The target was an acylphosphatase from Alphaproteobacteria. Its site combined an extended N-terminal loop, a β-strand near the C-terminus, and a neighbouring helix with the loop that follows it.

Target sequence: MSRRVPAFPWTRRSWSSSEPGGSTMSGGRTAVLARITGRVQGVGYRAWTVRRAGAAGLDGWVRNRADGSVEALFAGPAAAVEAMLADCREGPPASLVAEVRTEPGDDPGSTGFGQRATA

Starting minibinder, 91 residues: QSEKLAEVDLEFEDGKKRRFELVLFKNGLSLGEHPADNPLVGATWKNIRTKEDAQKLIDYLKEAIKVQDGEKKEALEKMLKIVEEHKKKLQ

Predicted structure:
Amino acid sequence: MSRRVPAFPWTRRSWSSSEPGGSTMSGGRTAVLARITGRVQGVGYRAWTVRRAGAAGLDGWVRNRADGSVEALFAGPAAAVEAMLADCREGPPASLVAEVRTEPGDDPGSTGFGQRATA
Amino acid sequence: QSEKLAEVDLEFEDGKKRRFELVLFKNGLSLGEHPADNPLVGATWKNIRTKEDAQKLIDYLKEAIKVQDGEKKEALEKMLKIVEEHKKKLQ
């Protein structure tokens, strides 16, 4: 006897084997892999991400995906990652972000934030 | 520059417990669905940009309200009112 709700229609199954909060600890360094969808390619999204994430002192990368989305890895202090993800929901002026999805990321093991080739 | 407007912790039919929250950002309203203890990882954030976006959420909230009671029902009803008012402002 549980009061359970159905899945929300636009929510796709995220990876079921992922533990919530599987990245590094609160208050410390965390790494988050984000997927951003909408009108996000060809609008300066990656360059904008590099500038914002770099200014925030985050490590990681951003790239276009063949399916039209943008993918980014943000690693750094949890508060800075959270602020960057909030910015990603808006994006640069020419963009129209529909959705931001996140999952645990692997720490890049390096400093700096740059673009990667389209995958 | 964001403002959390409402939230509720729900248990879904698959047994997962997640937080729904409505947050107002500079560019409009968004719905987040994420683990209650981590809004950064395992999250999906959806911008509510059109009347169609809002209506999909309204329809869902009405169904969720039917199966909840107490504080969870009240939180969902608050969310519903917020989304209904927001919808009036959309194209």

All structures and binding changes here were computed, not measured. Numbered residues belong to the binder unless labelled as the target's, and each step was compared with the working design, the best variant up to that point.

The first step, p.Leu40Asn, replaced a loop leucine that rested against target Ala78 and Glu82. The prediction was a much worse binder. No reliable bound arrangement emerged, possibly because a polar amide suited this patch of helix less than a hydrocarbon side chain did.

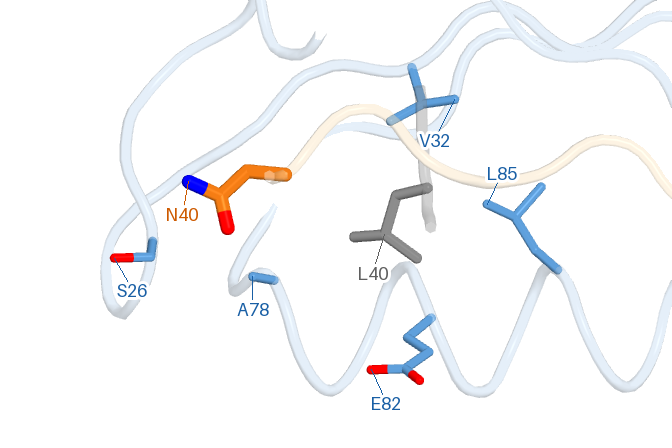
Change p.Leu40Asn overlaid on the earlier pose near target Ala78, Glu82 and Leu85, with the old side chain gray, the new one orange and target residues blue. Throughout, dashed lines are the polar contacts of just the one model drawn; a bond that most other predictions lack is treated as absent in the text.

In p.Glu11Arg with p.Tyr60Phe, the glutamate had formed a salt bridge with target Arg4, and the tyrosine had hydrogen-bonded to the backbone of target Pro6. Following these changes, the design was expected to bind far less tightly. It could not be placed with confidence; charge repulsion, the missing hydroxyl or both may have contributed.

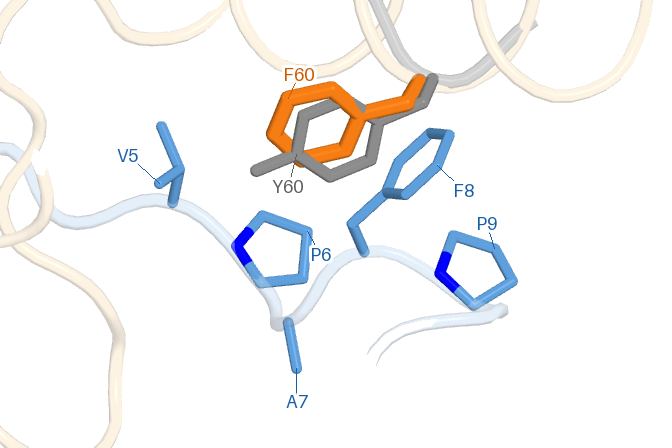
Change p.Tyr60Phe overlaid on the earlier pose near target Pro6, Phe8 and Pro9.

Next, p.Asn27Lys altered a loop residue lying against target Glu90. It was predicted to enhance affinity greatly and entered the working design. Lysine kept that contact and added hydrogen bonds to the backbone of target Glu90, Pro92 and Ser95, probably because its longer, positively charged side chain could reach several carbonyls.

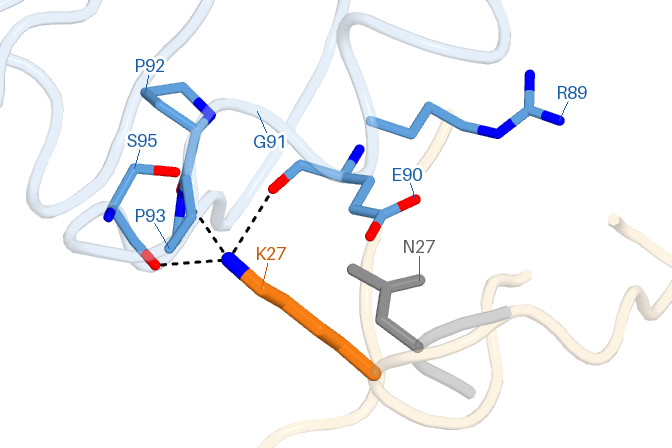
Change p.Asn27Lys beside target Glu90, Pro92 and Ser95.

The pair p.Ala43Arg and p.Asp53Gln replaced a strand alanine, backbone-paired with target Thr102, and a helix aspartate that grazed target Trp10. The computed result was a far worse binder. Both positions kept their contacts, which left the decline unexplained.

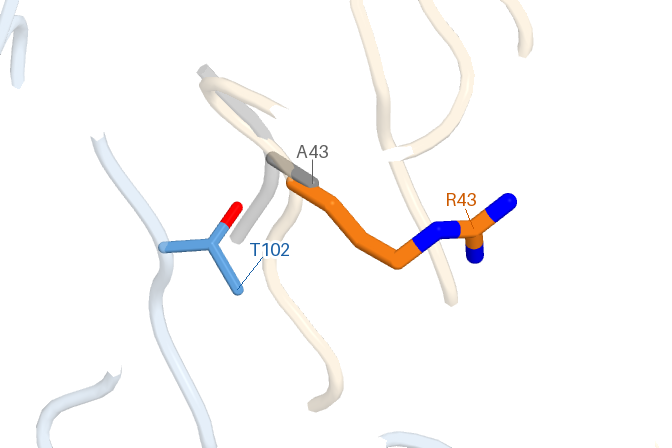
Change p.Ala43Arg beside target Thr102.

With p.Arg49Glu, an acid replaced the loop arginine lying along target Leu96 and Ala98. Afterwards, binding was expected to be much weaker. Glutamate only brushed target Val97, suggesting that this position needed arginine's reach, its charge or both.

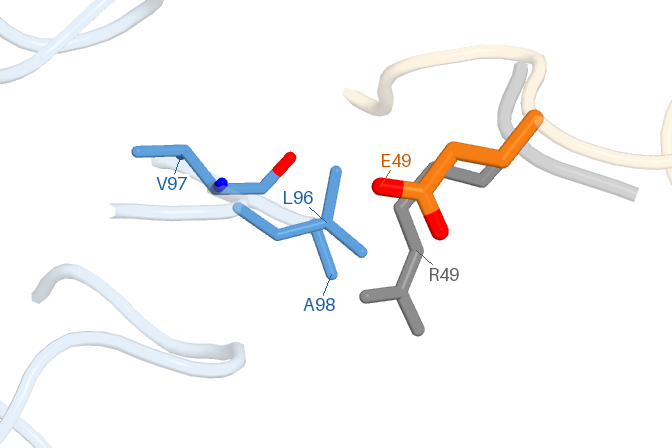
Change p.Arg49Glu near target Leu96, Val97 and Ala98.

Change p.Trp45Val concerned a strand residue that leaned on target Arg89 and paired with the backbone of target Val100. It was predicted to reduce affinity. Valine retained both interactions, so the cause was unclear, although it probably offered the arginine less surface than the indole had.

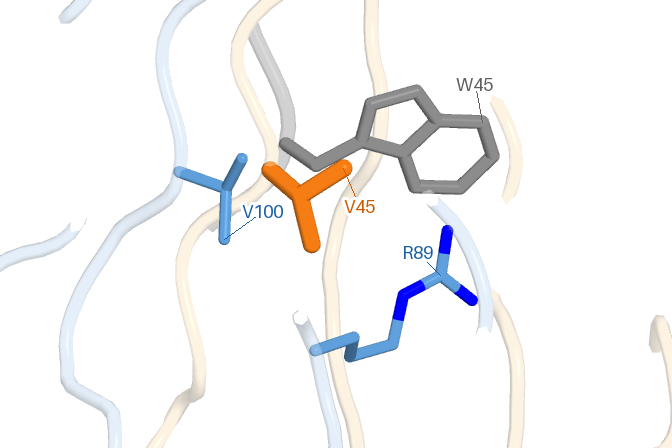
Change p.Trp45Val with target Arg89 and Val100.

Before p.Lys46Glu and p.Arg49Pro, Lys46 touched target Trp10 and formed a salt bridge with target Glu99, while Arg49 met target Leu96 and Ala98. The variant was modelled as a much poorer binder. It had no dependable pose, perhaps through repulsion between the acids or through proline removing arginine's contacts and constraining the loop.

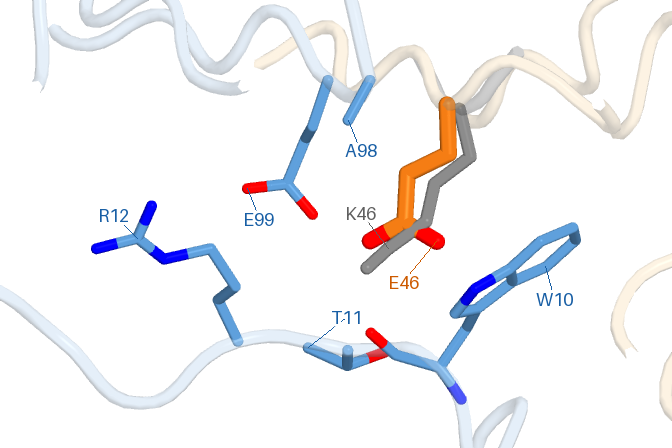
Change p.Lys46Glu overlaid on the earlier pose near target Trp10 and Glu99.

Another step combined p.Leu10Asn, at a strand contact with target Val5, and p.Asp53Pro, at a marginal contact with target Trp10. Following both, far looser binding was predicted. Asn10 still met target Val5, while Pro53 made no consistent contact. An amide against valine and a proline within a helix were both plausible costs.

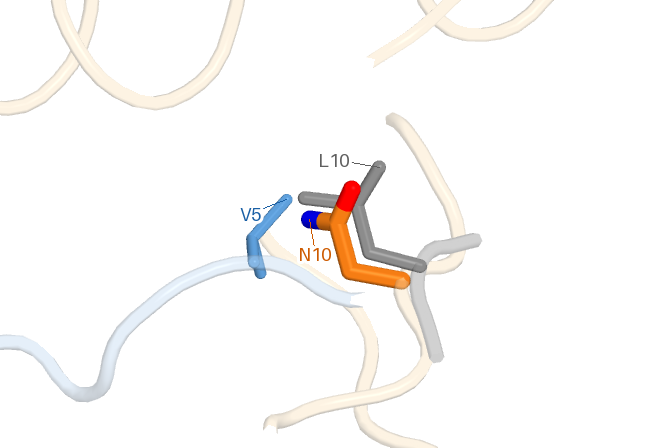
Change p.Leu10Asn beside target Val5.

Changes p.Trp45Gln and p.Leu57Ile replaced side chains touching target Arg89 and Phe8, respectively. Together they were predicted to roughly preserve affinity and were not retained. Gln45 hydrogen-bonded to target Arg89, and Ile57 met target Trp10. Either interaction might have offset the loss of the indole.

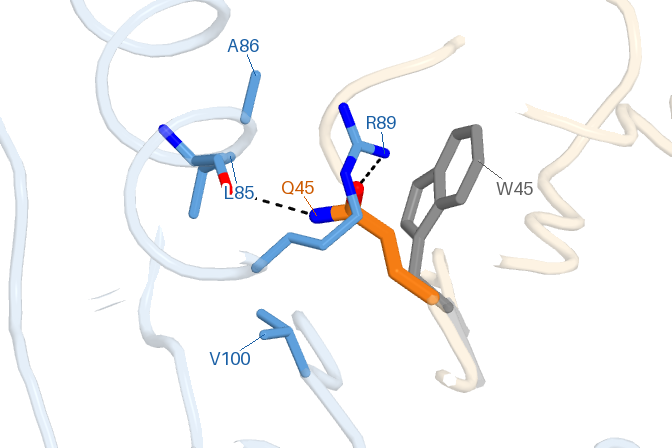
Change p.Trp45Gln near target Leu85, Arg89 and Val100.

In p.Glu13Met with p.Phe25His, the glutamate had contacted target Val5 and Pro6, and the phenylalanine target Glu90. The prediction was about neutral, so the working design stood. Met13 kept the backbone hydrogen bond to target Val5 and also reached target Arg4, while His25 stayed against target Glu90. These contacts apparently did not require the original side chains.

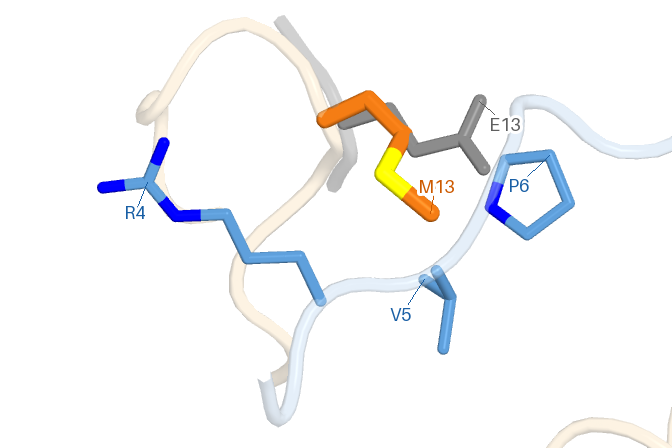
Change p.Glu13Met beside target Arg4, Val5 and Pro6.

Change p.Leu40Gly returned to the leucine seated on target Ala78 and Glu82, whose backbone bonded to target Thr102. The resulting design was expected to bind much less tightly. Glycine only skimmed target Val32, Leu85 and Thr102. As with asparagine, the likely problem was the absence of a nonpolar side chain.

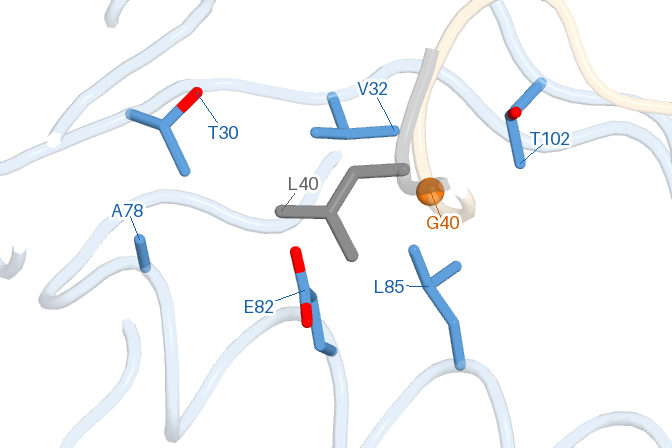
Change p.Leu40Gly among target Val32, Ala78, Glu82, Leu85 and Thr102.

Changes p.Glu11Gln and p.Phe12Met lay in the first strand, where Glu11 bonded to target Ser2 and Arg4, and Phe12 covered target Val5, Pro6 and Ala7. They were predicted to enhance affinity, and both were carried forward. Gln11 still touched target Arg4 without the salt bridge, Met12 touched only target Val5, and Glu33 gained a hydrogen bond to target Thr11. The sparser local contacts did not explain the gain, and neither change could be credited alone.

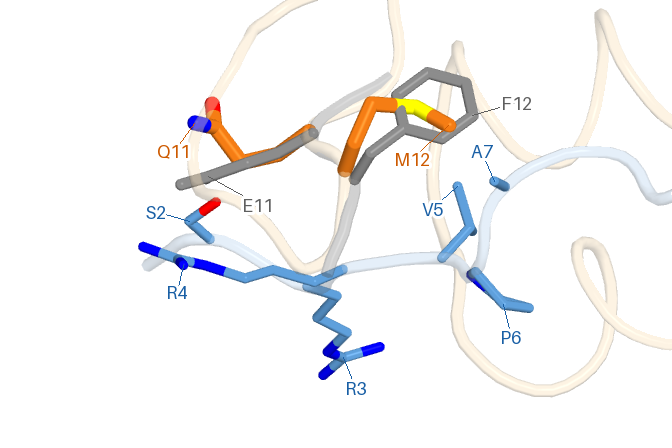
Changes p.Glu11Gln and p.Phe12Met along target Ser2 to Ala7.

Next came p.Phe25Tyr, at a contact with target Glu90, and p.Leu40Val, at the contact with target Ala78 and Glu82. The pair was computed to be about neutral and was not adopted. Tyr25 added a hydrogen bond to target Arg89, and Val40 nestled against target Glu82 and Leu85. Valine plausibly supplied enough nonpolar surface, though tyrosine could have masked a cost.

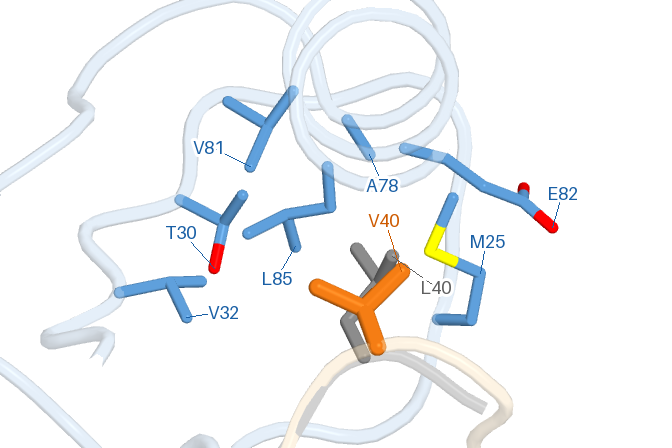
Change p.Leu40Val near target Ala78, Glu82 and Leu85.

Both p.Lys46Phe and p.Ile48Glu replaced residues resting on target Trp10. Following them, much weaker binding was predicted. Phe46 touched target Phe8 and Trp10, Glu48 had no stable contact, and the binder shifted, with residues 25 to 27 losing interactions with target Glu90. Disturbing the surroundings of the target tryptophan may have unsettled the wider interface.

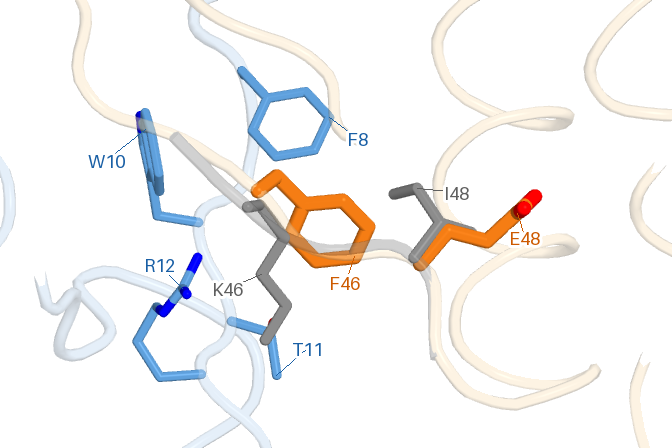
Changes p.Lys46Phe and p.Ile48Glu near target Phe8 and Trp10, with the old binder overlaid on the new pose.

In p.Lys27Met with p.Leu57Pro, the lysine had bonded to the backbone of target Glu90, Pro92 and Ser95, and the helix leucine had touched target Phe8. The pair was predicted to reduce affinity. Met27 remained against target Glu90 without those hydrogen bonds, and Pro57 met target Trp10. The missing amine and strain in the helix were both reasonable explanations.

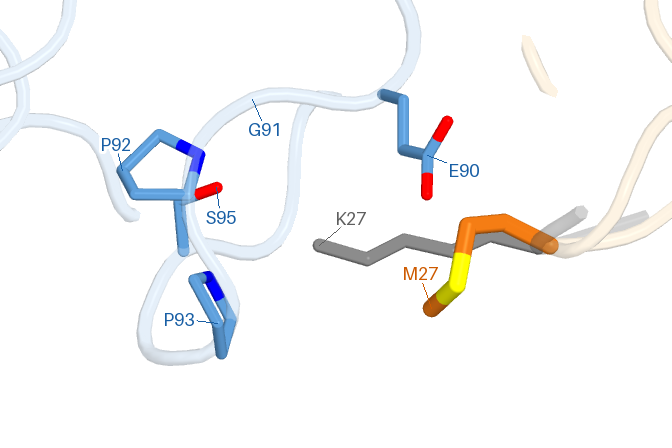
Change p.Lys27Met beside target Glu90, Pro92 and Ser95.

Changes p.Leu10Gly and p.Ala43Leu involved strand residues that contacted target Val5 and Thr102, respectively. The modelled outcome was a far worse binder. No trustworthy pose resulted; glycine may have loosened the first strand, or leucine may have crowded a position where arginine had also accompanied a large decline.

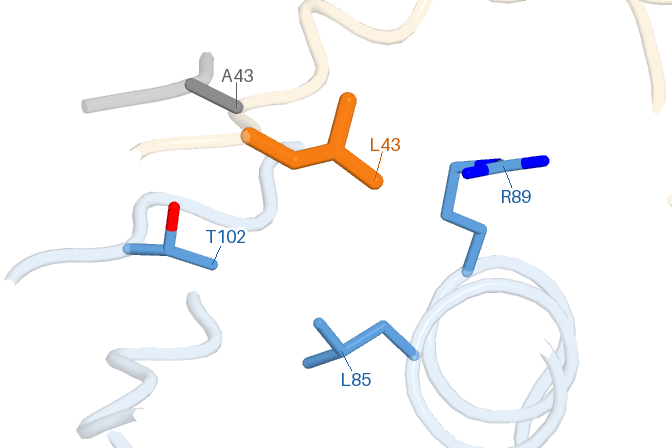
Change p.Ala43Leu overlaid on the earlier pose near target Leu85, Arg89 and Thr102.

With p.Met12Trp, an indole replaced the methionine touching target Val5. The variant was expected to bind about as tightly as the working design, which kept methionine. Trp12 met target Ala7 and Thr11 instead, and Tyr60 lost its packing against target Pro6, suggesting an even exchange.

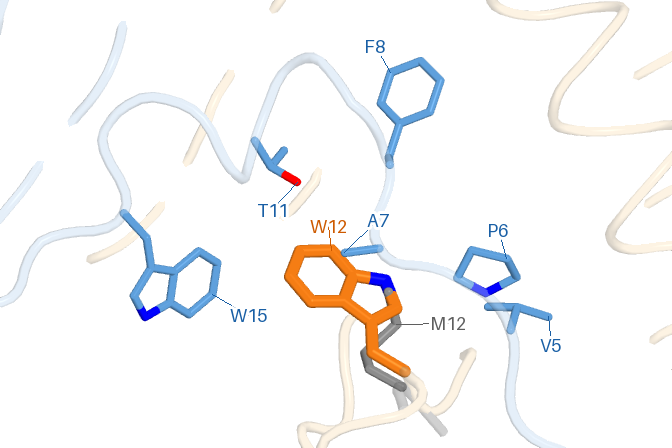
Change p.Met12Trp near target Val5, Ala7 and Thr11.

Changes p.Gln11Glu and p.Leu31Ile affected strand residues lying against target Arg4 and Phe8, respectively. They were predicted to enhance affinity and joined the working design. Glu11 regained its salt bridge to target Arg4, while Ile31 stayed on target Phe8, now joined by Glu33 and Thr44 as Leu57 left it. Charge pairing, isoleucine's preference for strands or both could have helped.

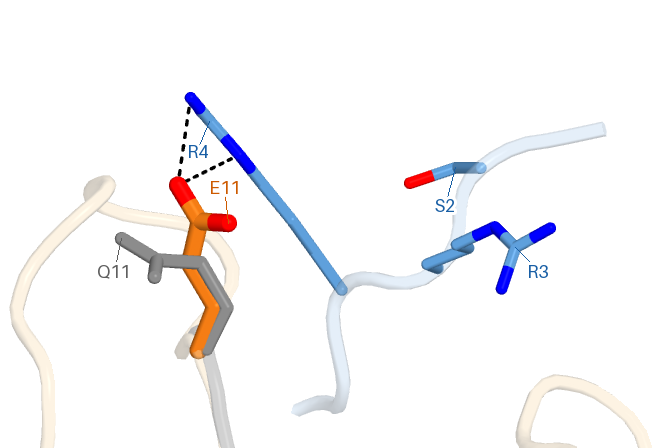
Change p.Gln11Glu beside target Ser2, Arg3 and Arg4.

Change p.Trp45Gln was then made alone, again replacing the indole against target Arg89. The prediction was a worse binder. Glutamine touched and hydrogen-bonded to that arginine, but apparently did not fully replace the broad ring. Its earlier neutral result may have depended on p.Leu57Ile or on other differences in that design.

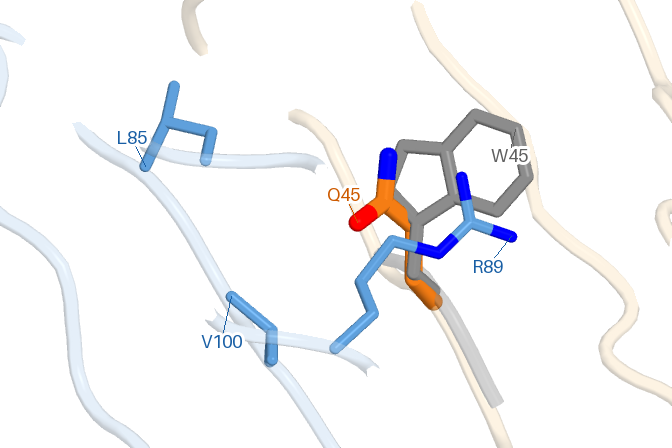
Change p.Trp45Gln with target Leu85, Arg89 and Val100.

The best design overall carried p.Phe12Met, p.Asn27Lys and p.Leu31Ile. It had a confidently modelled interface and was predicted to bind far better than the start.

Final sequence: QSEKLAEVDLEMEDGKKRRFELVLFKKGLSIGEHPADNPLVGATWKNIRTKEDAQKLIDYLKEAIKVQDGEKKEALEKMLKIVEEHKKKLQ

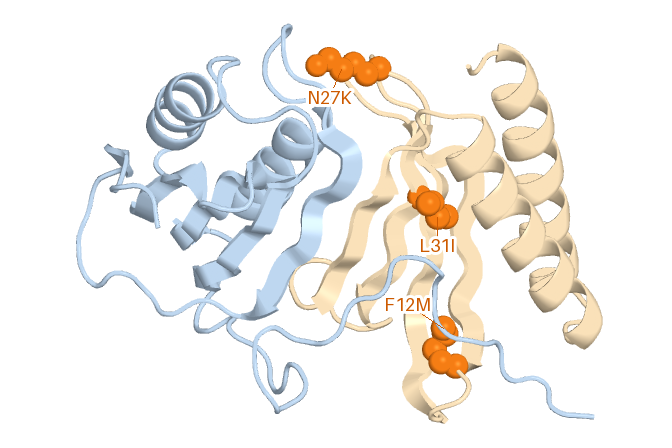
The final complex, with the target pale blue, the binder pale orange and side chains differing from the start as orange spheres.

For this target, the predictions favored two stretches of backbone pairing: binder residues 42 to 47 along target Ala98 to Thr102, and binder residues 11 and 13 with target Val5. Around these, single changes supported a long, positive hydrogen-bond donor at 27 for the backbone of target Glu90 to Ser95, a nonpolar side chain at 40 against the target helix, tryptophan at 45 against target Arg89, and arginine rather than an acid at 49. Paired changes gave less direct support for glutamate at 11 facing target Arg4, isoleucine at 31 and tyrosine at 60 around target Phe8, and lysine at 46 beside target Trp10. Positions 12, 13 and 25 accepted some variety.

The predictions disfavored glycine or asparagine at 40, a smaller side chain at 45 on its own, and charge reversal at 49. Charge reversal at 11 or 46, bulk at 43, loss of leucine at 10, phenylalanine at 46 with glutamate at 48, and proline at 49, 53 or 57 also looked worth avoiding, although each was seen only alongside another change.